# A minibinder for a bacterial YdhG-like domain-containing protein

The target is a bacterial YdhG-like domain-containing protein.

Target sequence: MAKNKTRATTNSVADFIDQIPDEQKKTDSLRLVEIMSEITGQPAILWGPSIIGFGSYHYKYASGHEGDAPLIGFSPRKTAISLYICSCDEDSEKSNLAGLGKFKMSKACVYIKRLSDINADMLSNIIKESIASVKRKYP

Starting binder: SNMEKFYKYLDKLSKFPMVIVMAFLDQAIEAYEDSGGKEDLDDVISRTVKEFKKNGYEFSEEEISLQREALFALFGLN

Modelled complex:
């Protein structure tokens, strides 16, 4: 059977960010690209329709489904910026995020209204922890 | 509760690439809420799956099923 594959797109991240109508979100997206690219040592690449992602890992499941996924990333959304930087560990989430600032979260995602609402040093630490978590799961 | 069920499906989804899963869920939630809950959620999901596929992401049948269950639980439609 043909196996499903997922991978990064060739679409320009710069063009995607330029099309964001909200100037604060555009500025924050550019700053997040700087932060995440510096921590990962990887360029920003557009994954799917709206994921600005950094780094990659390969996955393959028993079903035969396989593909690539970014280590971390973010999506500027209509009402928030989704930061894909959580490990889904309930205790770790609470502990790791205590000093971050003003945000909402689900088990796998941190949602912020603007980057200035959160502490940059804490964000950097959380990004590093998220990367480590992914690398433990996909060595 | 709706949130409790949603999180249980997220736990099942955690075996998949969660950046991709969460991006899918966020996009579908946004589209459904933009319609004021008036659009058929299955139509929203189908459209979102198609958009991801167009942009290089093809979900497995298991991923689509679990993502659907999570969304239906979140909006209390199960």
């Amino acid at each position: 059977m043909a196996k499903n594959k997922t991978r990064a797109t060739t679409n320009s991240v710069a063009d995607f960010i330029d099309q964001i109508p909200d100037e604060q979100k555009k500025t924050d997206s550019l700053r997040l690209v700087e932060i995440m690219s510096e921590i990962t040592g990887q360029p920003a690449i557009l994954w799917g329709p709206s994921i600005i992602g950094f780094g990659s890992y390969h996955y393959k499941y028993a079903s035969g489904h396989e593909g690539d996924a970014p280590l971390i990333g973010f999506s500027p959304r209509k009402t928030a910026i989704s930061l894909y930087i959580c490990s889904c560990d309930e205790d770790s989430e609470k502990s790791n995020l205590a000093g971050l600032g003003k945000f909402k979260m689900s088990k796998a995602c941190v949602y912020i209204k603007r980057l200035s609402d959160i502490n940059a040093d804490m964000l950097s630490n959380i990004i590093k922890e998220s990367i480590a978590s992914v690398k433990r799961k996909y060595p | 509760s709706n949130m409790e069920k949603f999180y249980k499906y997220l736990d099942k989804l955690s075996k998949f690439p969660m950046v991709i899963v969460m991006a899918f869920l966020d996009q579908a939630i946004e589209a459904y809420e933009d319609s004021g809950g008036k659009e058929d959620l299955d139509d929203v999901i189908s459209r979102t799956v198609k958009e991801f596929k167009k942009n290089g992401y093809e979900f497995s049948e298991e991923e689509i099923s679990l993502q659907r269950e999570a969304l239906f639980a979140l909006f209390g439609l199960n």

Every structure and binding effect here is computed rather than measured, so each is at best a plausible estimate.

## Helix 2 and its neighbours

What does the binder mutation p.Gln27Ser do, given that Gln27 only grazes target Pro49, Ser50 and Arg77? Predicted binding is about the same, so the starting design remains the baseline, which only a better candidate replaces. Ser27 hydrogen-bonds to target Arg77, apparently for little net gain.

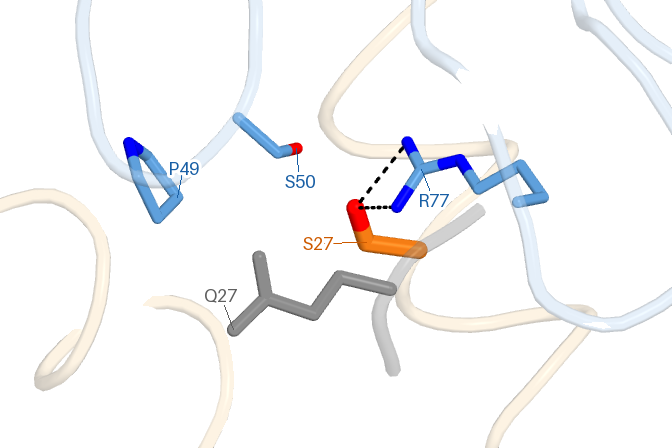
Binder p.Gln27Ser, with the old side chain gray, the new one orange, and target Pro49, Ser50 and Arg77 blue. Each close-up shows one of several predicted models, with close polar atoms joined by dashes; the discussion ignores those that don't recur across predictions.

Binder Ala23 rests against target Ile51 and Tyr84, so how does p.Ala23Leu fare? Predicted binding is much weaker. Leu23 keeps target Ile51 but loses Tyr84, and the binder shifts, suggesting too little room for leucine.

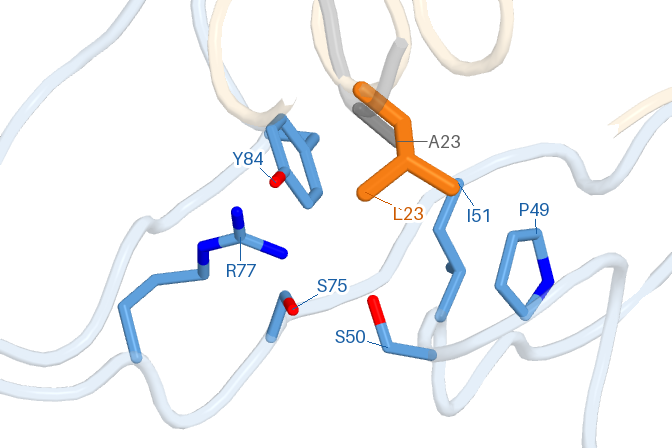
Binder p.Ala23Leu beside target Ile51 and Tyr84.

What about p.Lys15Met + p.Val19Phe, where the loop lysine brushes target Tyr61, Lys137 and Tyr138, and the valine meets target Ile51, Pro70 and Tyr84? This candidate's predicted binding is far weaker. Met15 stays marginal, while Phe19 exchanges target Ile51 and Pro70 for Ile72 and residues 85 to 87. The ring may not fit valine's place, though neither mutation is tested alone.

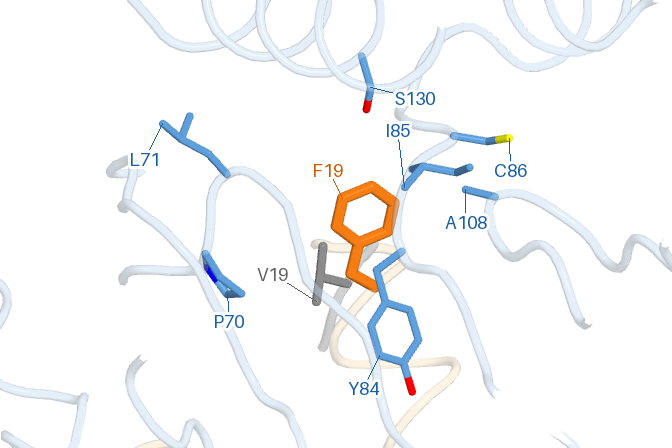
Binder p.Val19Phe near target Pro70, Tyr84, Ile85 and Cys86.

Binder Asp26 hydrogen-bonds to target Ser82 and Tyr111; what follows from p.Asp26Phe? Much weaker binding is predicted. Phe26 lies against target Ser82, Cys109 and Tyr111, but that packing probably cannot repay the lost hydrogen bonds.

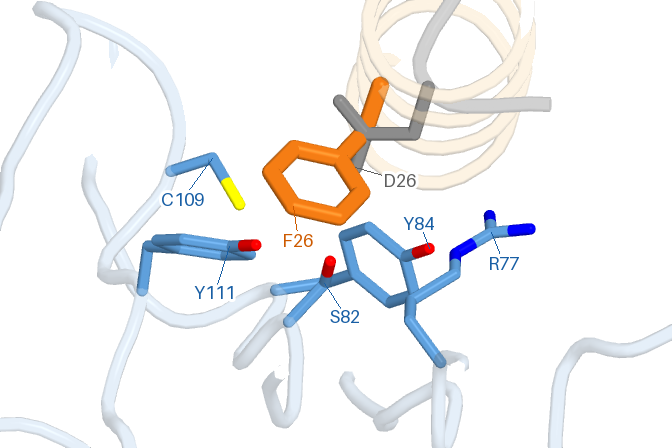
Binder p.Asp26Phe with target Ser82, Cys109 and Tyr111.

Binder Phe52, in helix 3, covers target Pro49, while binder Phe59, in the following loop, skims target Asn4 and His65. How does p.Phe52His + p.Phe59Asn compare? Predicted binding weakens sharply. Neither replacement holds a steady target contact. Losing the nonpolar packing against proline is a plausible cause, but either mutation could be responsible.

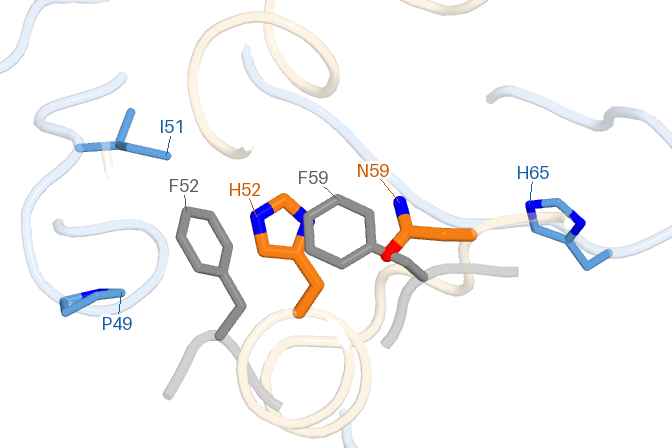
Binder p.Phe52His + p.Phe59Asn with target Pro49, Ile51 and His65.

What if p.Val19Ala trims the side chain touching target Ile51, Pro70 and Tyr84? Predicted binding hardly changes. Of those partners Ala19 retains only Tyr84, so valine's extra packing seems dispensable.

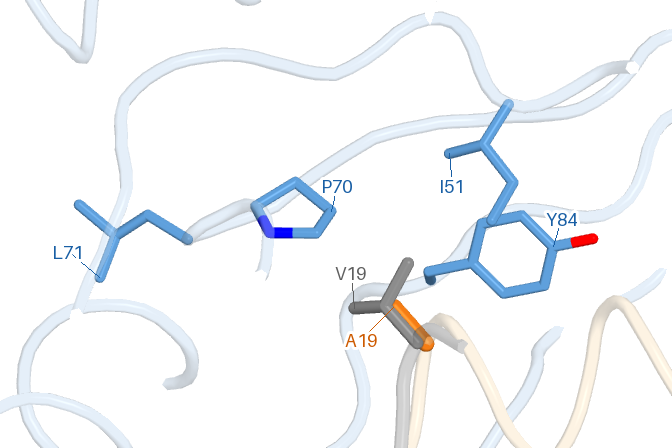
Binder p.Val19Ala facing target Ile51, Pro70 and Tyr84.

Binder Glu30 forms a salt bridge with target Arg77 and a hydrogen bond to target Lys78's backbone, while the binder's loop residue Gly56 pairs backbones with target Arg7. What does p.Glu30Asp + p.Gly56Asn bring? Predicted binding stays level. Asp30 keeps just the salt bridge, perhaps the essential part, and Asn56 sits loosely beside the target.

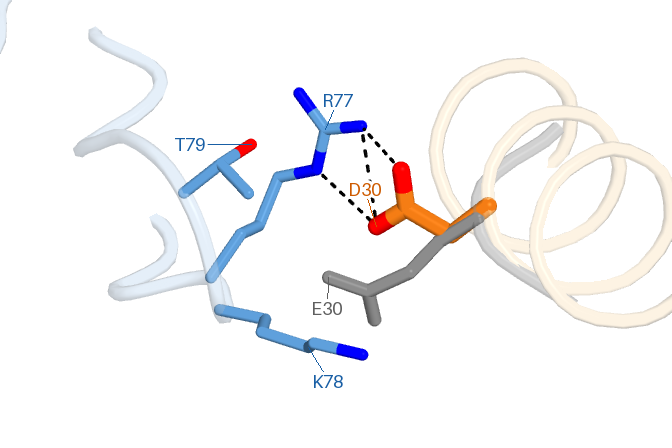
Binder p.Glu30Asp near target Arg77 and Lys78.

## The loops and adjoining helices

Binder Gly56 and Glu58 make backbone hydrogen bonds to target Arg7 and His65, respectively. What happens with p.Gly56Tyr + p.Glu58Lys? Binding is predicted to be similar. Tyr56 leans on target Arg7 and the Lys58 backbone bonds to target Asn4, so new contacts may offset lost ones.

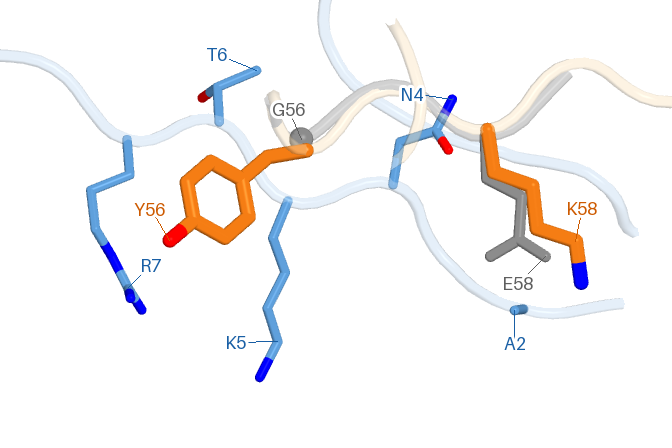
Binder p.Gly56Tyr + p.Glu58Lys alongside target Asn4, Lys5 and Arg7.

How does p.Val19Leu + p.Ala23Thr play out, when both original residues touch target Ile51 and Tyr84? Predicted binding is much weaker, even though Leu19 adds target Ile72 and Thr23 hydrogen-bonds to target Tyr84. Crowding at binder position 23 would agree with p.Ala23Leu, but Leu19 may contribute.

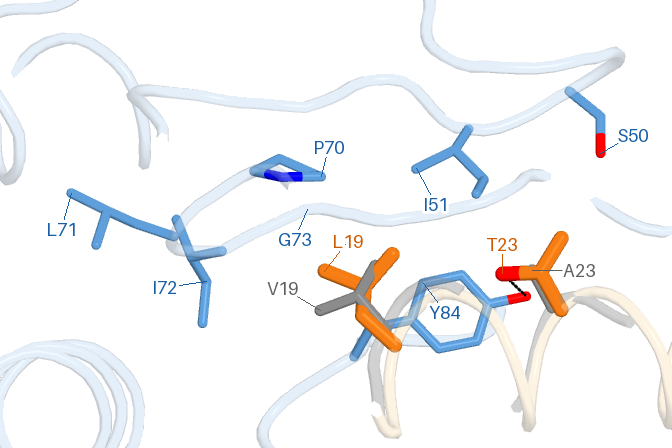
Binder p.Val19Leu + p.Ala23Thr against target Ile51, Ile72 and Tyr84.

Binder Tyr7, in helix 1, contacts target Ser106 and Lys107, and the binder's loop residue Pro17 nestles against target Tyr59, Tyr61 and Ala69. What of p.Tyr7Gln + p.Pro17Tyr? Predicted binding is weaker. Gln7 scarcely reaches the target, and Tyr17 spreads onto target Tyr57, Pro70 and Tyr138. Binder Val19 loses target Ile51 and Pro70, so the new ring may disturb nearby packing, although the two effects cannot be separated.

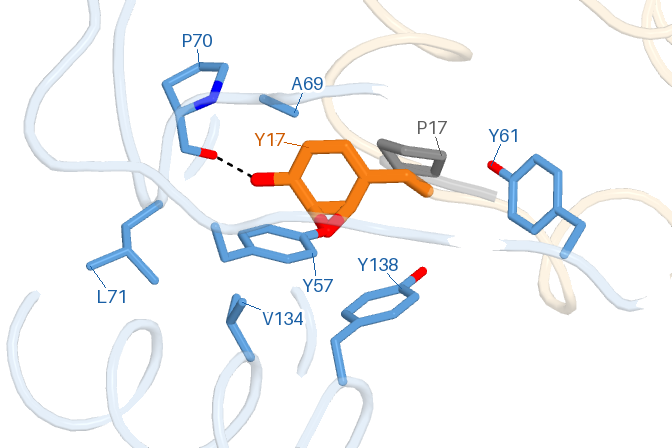
Binder p.Pro17Tyr among target Tyr57, Tyr61, Pro70 and Tyr138.

With binder Ala23 on target Ile51 and Tyr84, and binder Asn55 of helix 3 on target Gly48 and Pro49, where does p.Ala23Thr + p.Asn55Asp land? Far weaker binding is predicted. Thr23 again bonds to target Tyr84, while Asp55 keeps only target Gly48. Threonine's recurrence strengthens the suspicion that position 23 must stay small, without clearing Asp55.

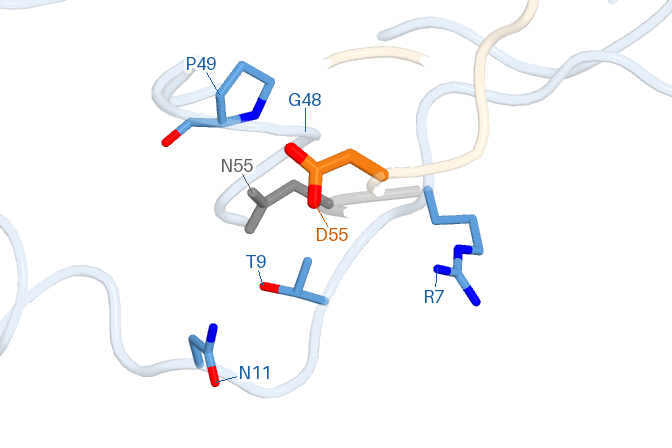
Binder p.Asn55Asp beside target Gly48 and Pro49.

## Helix 3 and the following loop

Binder Glu51 lies on target Pro49, and binder Gly56 shares a backbone hydrogen bond with target Arg7. What comes of p.Glu51Leu + p.Gly56Asp? Predicted binding is stronger, and both mutations enter the baseline. Leu51 offers target Pro49 a nonpolar partner, while Asp56 keeps the backbone bond and adds packing and a salt bridge with target Arg7. Either could explain the gain.

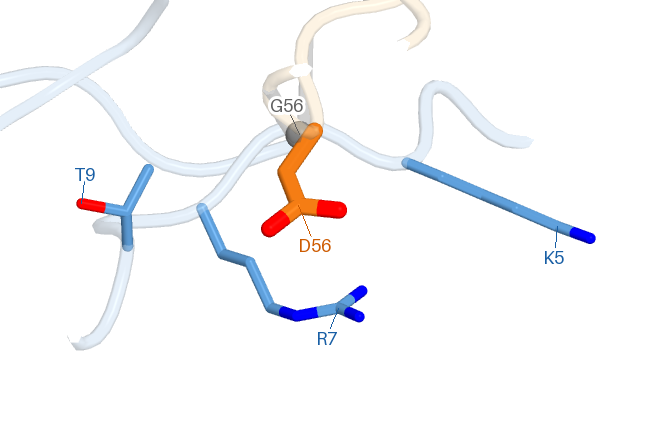
Binder p.Gly56Asp with target Lys5, Arg7 and Thr9.

In this baseline, binder Phe52 still covers target Pro49, while binder Glu58 only brushes target Lys5, Thr6 and His65. How does p.Phe52Val + p.Glu58Arg do? Predicted binding becomes much weaker. Val52 hardly reaches the proline, Arg58 stays peripheral, and binder Asp56 loses its backbone bond. As with p.Phe52His, lost proline packing is a likely contributor.

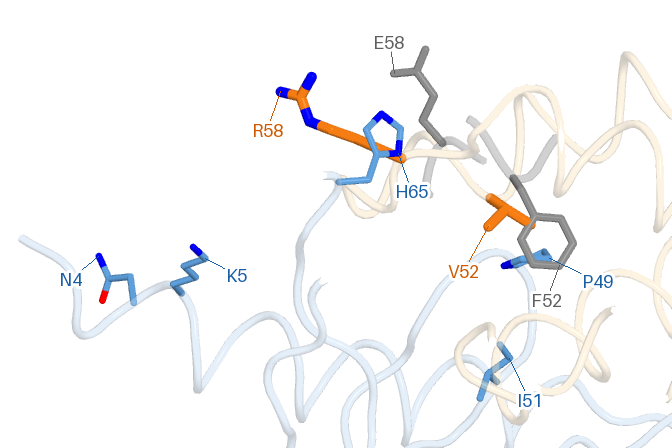
Binder p.Phe52Val + p.Glu58Arg near target Lys5, Pro49 and His65.

What does p.Asp56Asn + p.Phe59Met do, with the aspartate salt-bridged to target Arg7 and the phenylalanine grazing target His65? It gives weaker predicted binding. Asn56 keeps the backbone bond and also bonds to target Ala8's backbone, but has no salt bridge; Met59 makes no lasting contact. The charge may matter, as may Phe59.

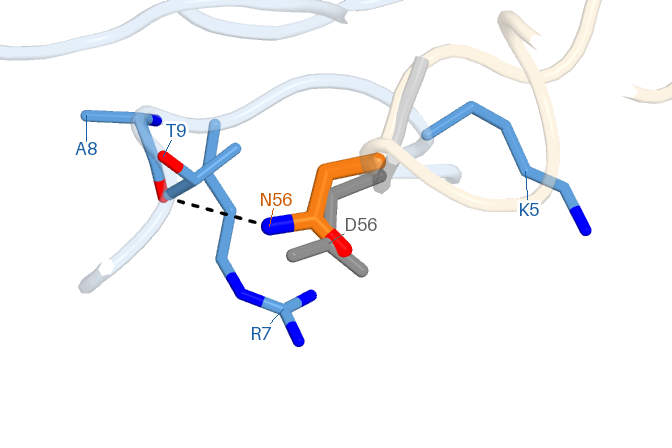
Binder p.Asp56Asn next to target Arg7 and Ala8.

And p.Glu58Gln + p.Phe59Arg, where both old residues merely skim the target around its His65? Predicted binding is weaker. The Gln58 backbone bonds to target His65 and Arg59 remains marginal, but binder Asp56 and Tyr57 lose hydrogen bonds. Every candidate replacing Phe59 falls behind, so it may support the loop's shape, though it never changes alone.

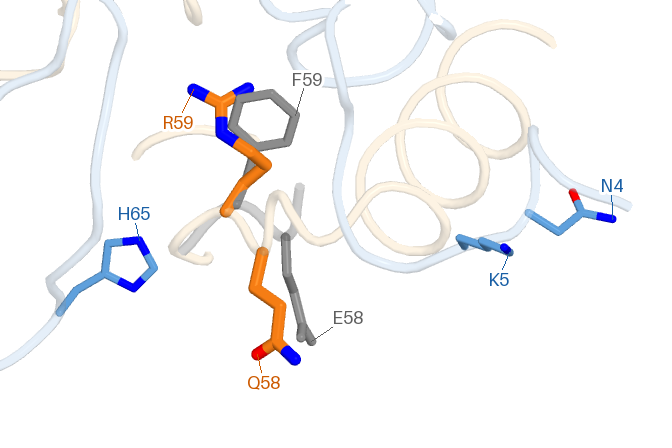
Binder p.Glu58Gln + p.Phe59Arg with target Asn4, Lys5 and His65.

## Across the helical face

Binder Tyr7 touches target Ser106 and Lys107, and binder Gln27 now hydrogen-bonds to target Arg77. What is the effect of p.Tyr7Glu + p.Gln27Glu? Stronger binding is predicted, and the pair is carried forward. Glu7 lies against target Lys107, while Glu27 salt-bridges target Arg77, bonds to Ser50 and touches Pro49. Matching acids to these basic residues probably helps, in unknown shares.

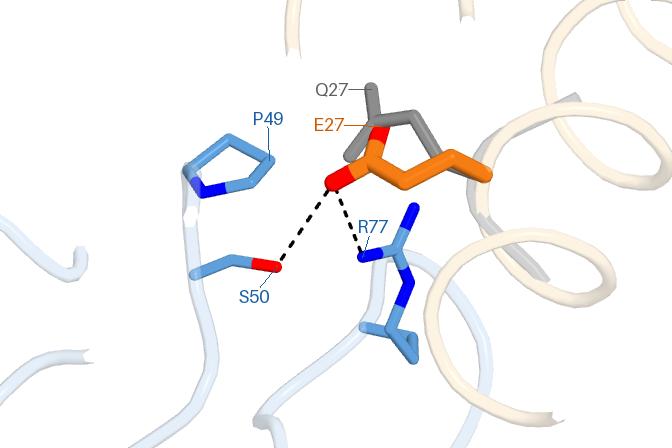
Binder p.Gln27Glu facing target Pro49, Ser50 and Arg77.

Near the start of helix 2, binder Ile20 rests on target Pro70; how does p.Ile20Pro fare? Predicted binding is stronger, making this the baseline. Pro20 keeps that contact, while binder Pro17 gains target Tyr57 and binder Val19 regains target Ile51. Proline often suits a helix's first turn and may steady this one.

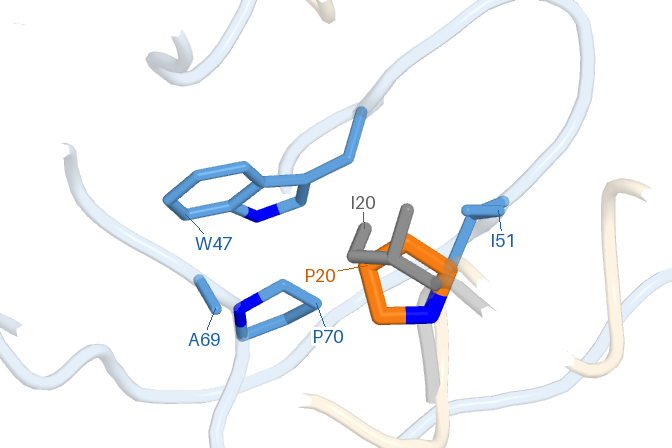
Binder p.Ile20Pro near target Ile51, Ala69 and Pro70.

Binder Leu51 and Asn55 both meet target Pro49, and the asparagine also touches target Gly48. What results from p.Leu51Pro + p.Asn55Met? Predicted binding is far weaker, so neither is kept. Pro51 still touches target Pro49, but Met55 retains only Gly48. A proline this deep in helix 3 may distort it, though methionine could share the blame.

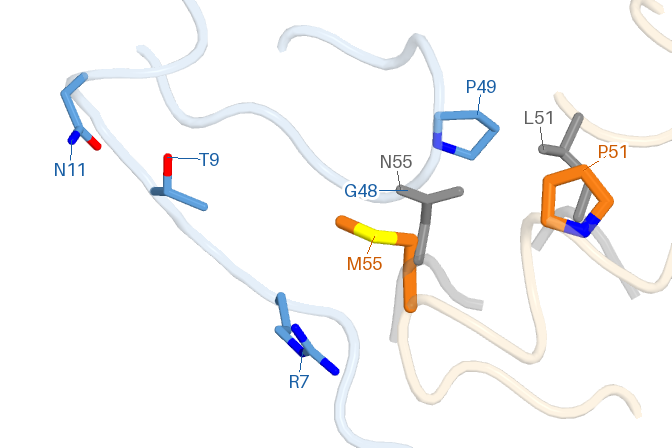
Binder p.Leu51Pro + p.Asn55Met beside target Gly48 and Pro49.

## The whole interface

The best design of the series carries p.Tyr7Glu + p.Ile20Pro + p.Gln27Glu + p.Glu51Leu + p.Gly56Asp. Its predicted binding is much stronger than the starting design's, and its interface is modelled with confidence.

Final binder: SNMEKFEKYLDKLSKFPMVPVMAFLDEAIEAYEDSGGKEDLDDVISRTVKLFKKNDYEFSEEEISLQREALFALFGLN

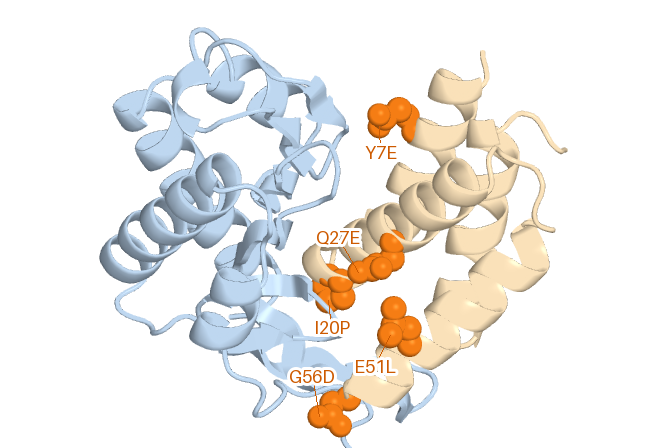
The final complex, with the target pale blue, the binder pale orange and side chains that differ from the start as orange spheres.

The predictions favor compact nonpolar residues where helix 2 meets target Ile51, Pro70 and Tyr84: valine or alanine at binder position 19, proline at 20 and alanine at 23. Around them they favor acids, with binder Asp26 at the hydroxyls of target Ser82 and Tyr111, binder Glu27 and either acid at 30 facing target Arg77, and binder Glu7 near target Lys107. The salt bridges from binder Asp11 and Asp34 to target Lys107 and Lys78 persist but go untested.

Over target Pro49, the preferred binder residues are the nonpolar Leu51 and Phe52, with Asn55 alongside. In the following loop they are Phe59 and Asp56, whose final pose keeps its backbone bond and packing with target Arg7 but not the salt bridge. These preferences, like those for Glu7 and Glu27, rest on paired mutations and are less certain.

The predictions argue against enlarging binder Ala23 or putting a nonpolar ring in place of Asp26 and, more tentatively, against added bulk at 17 or 19, proline at 51, and giving up Phe52 or Phe59.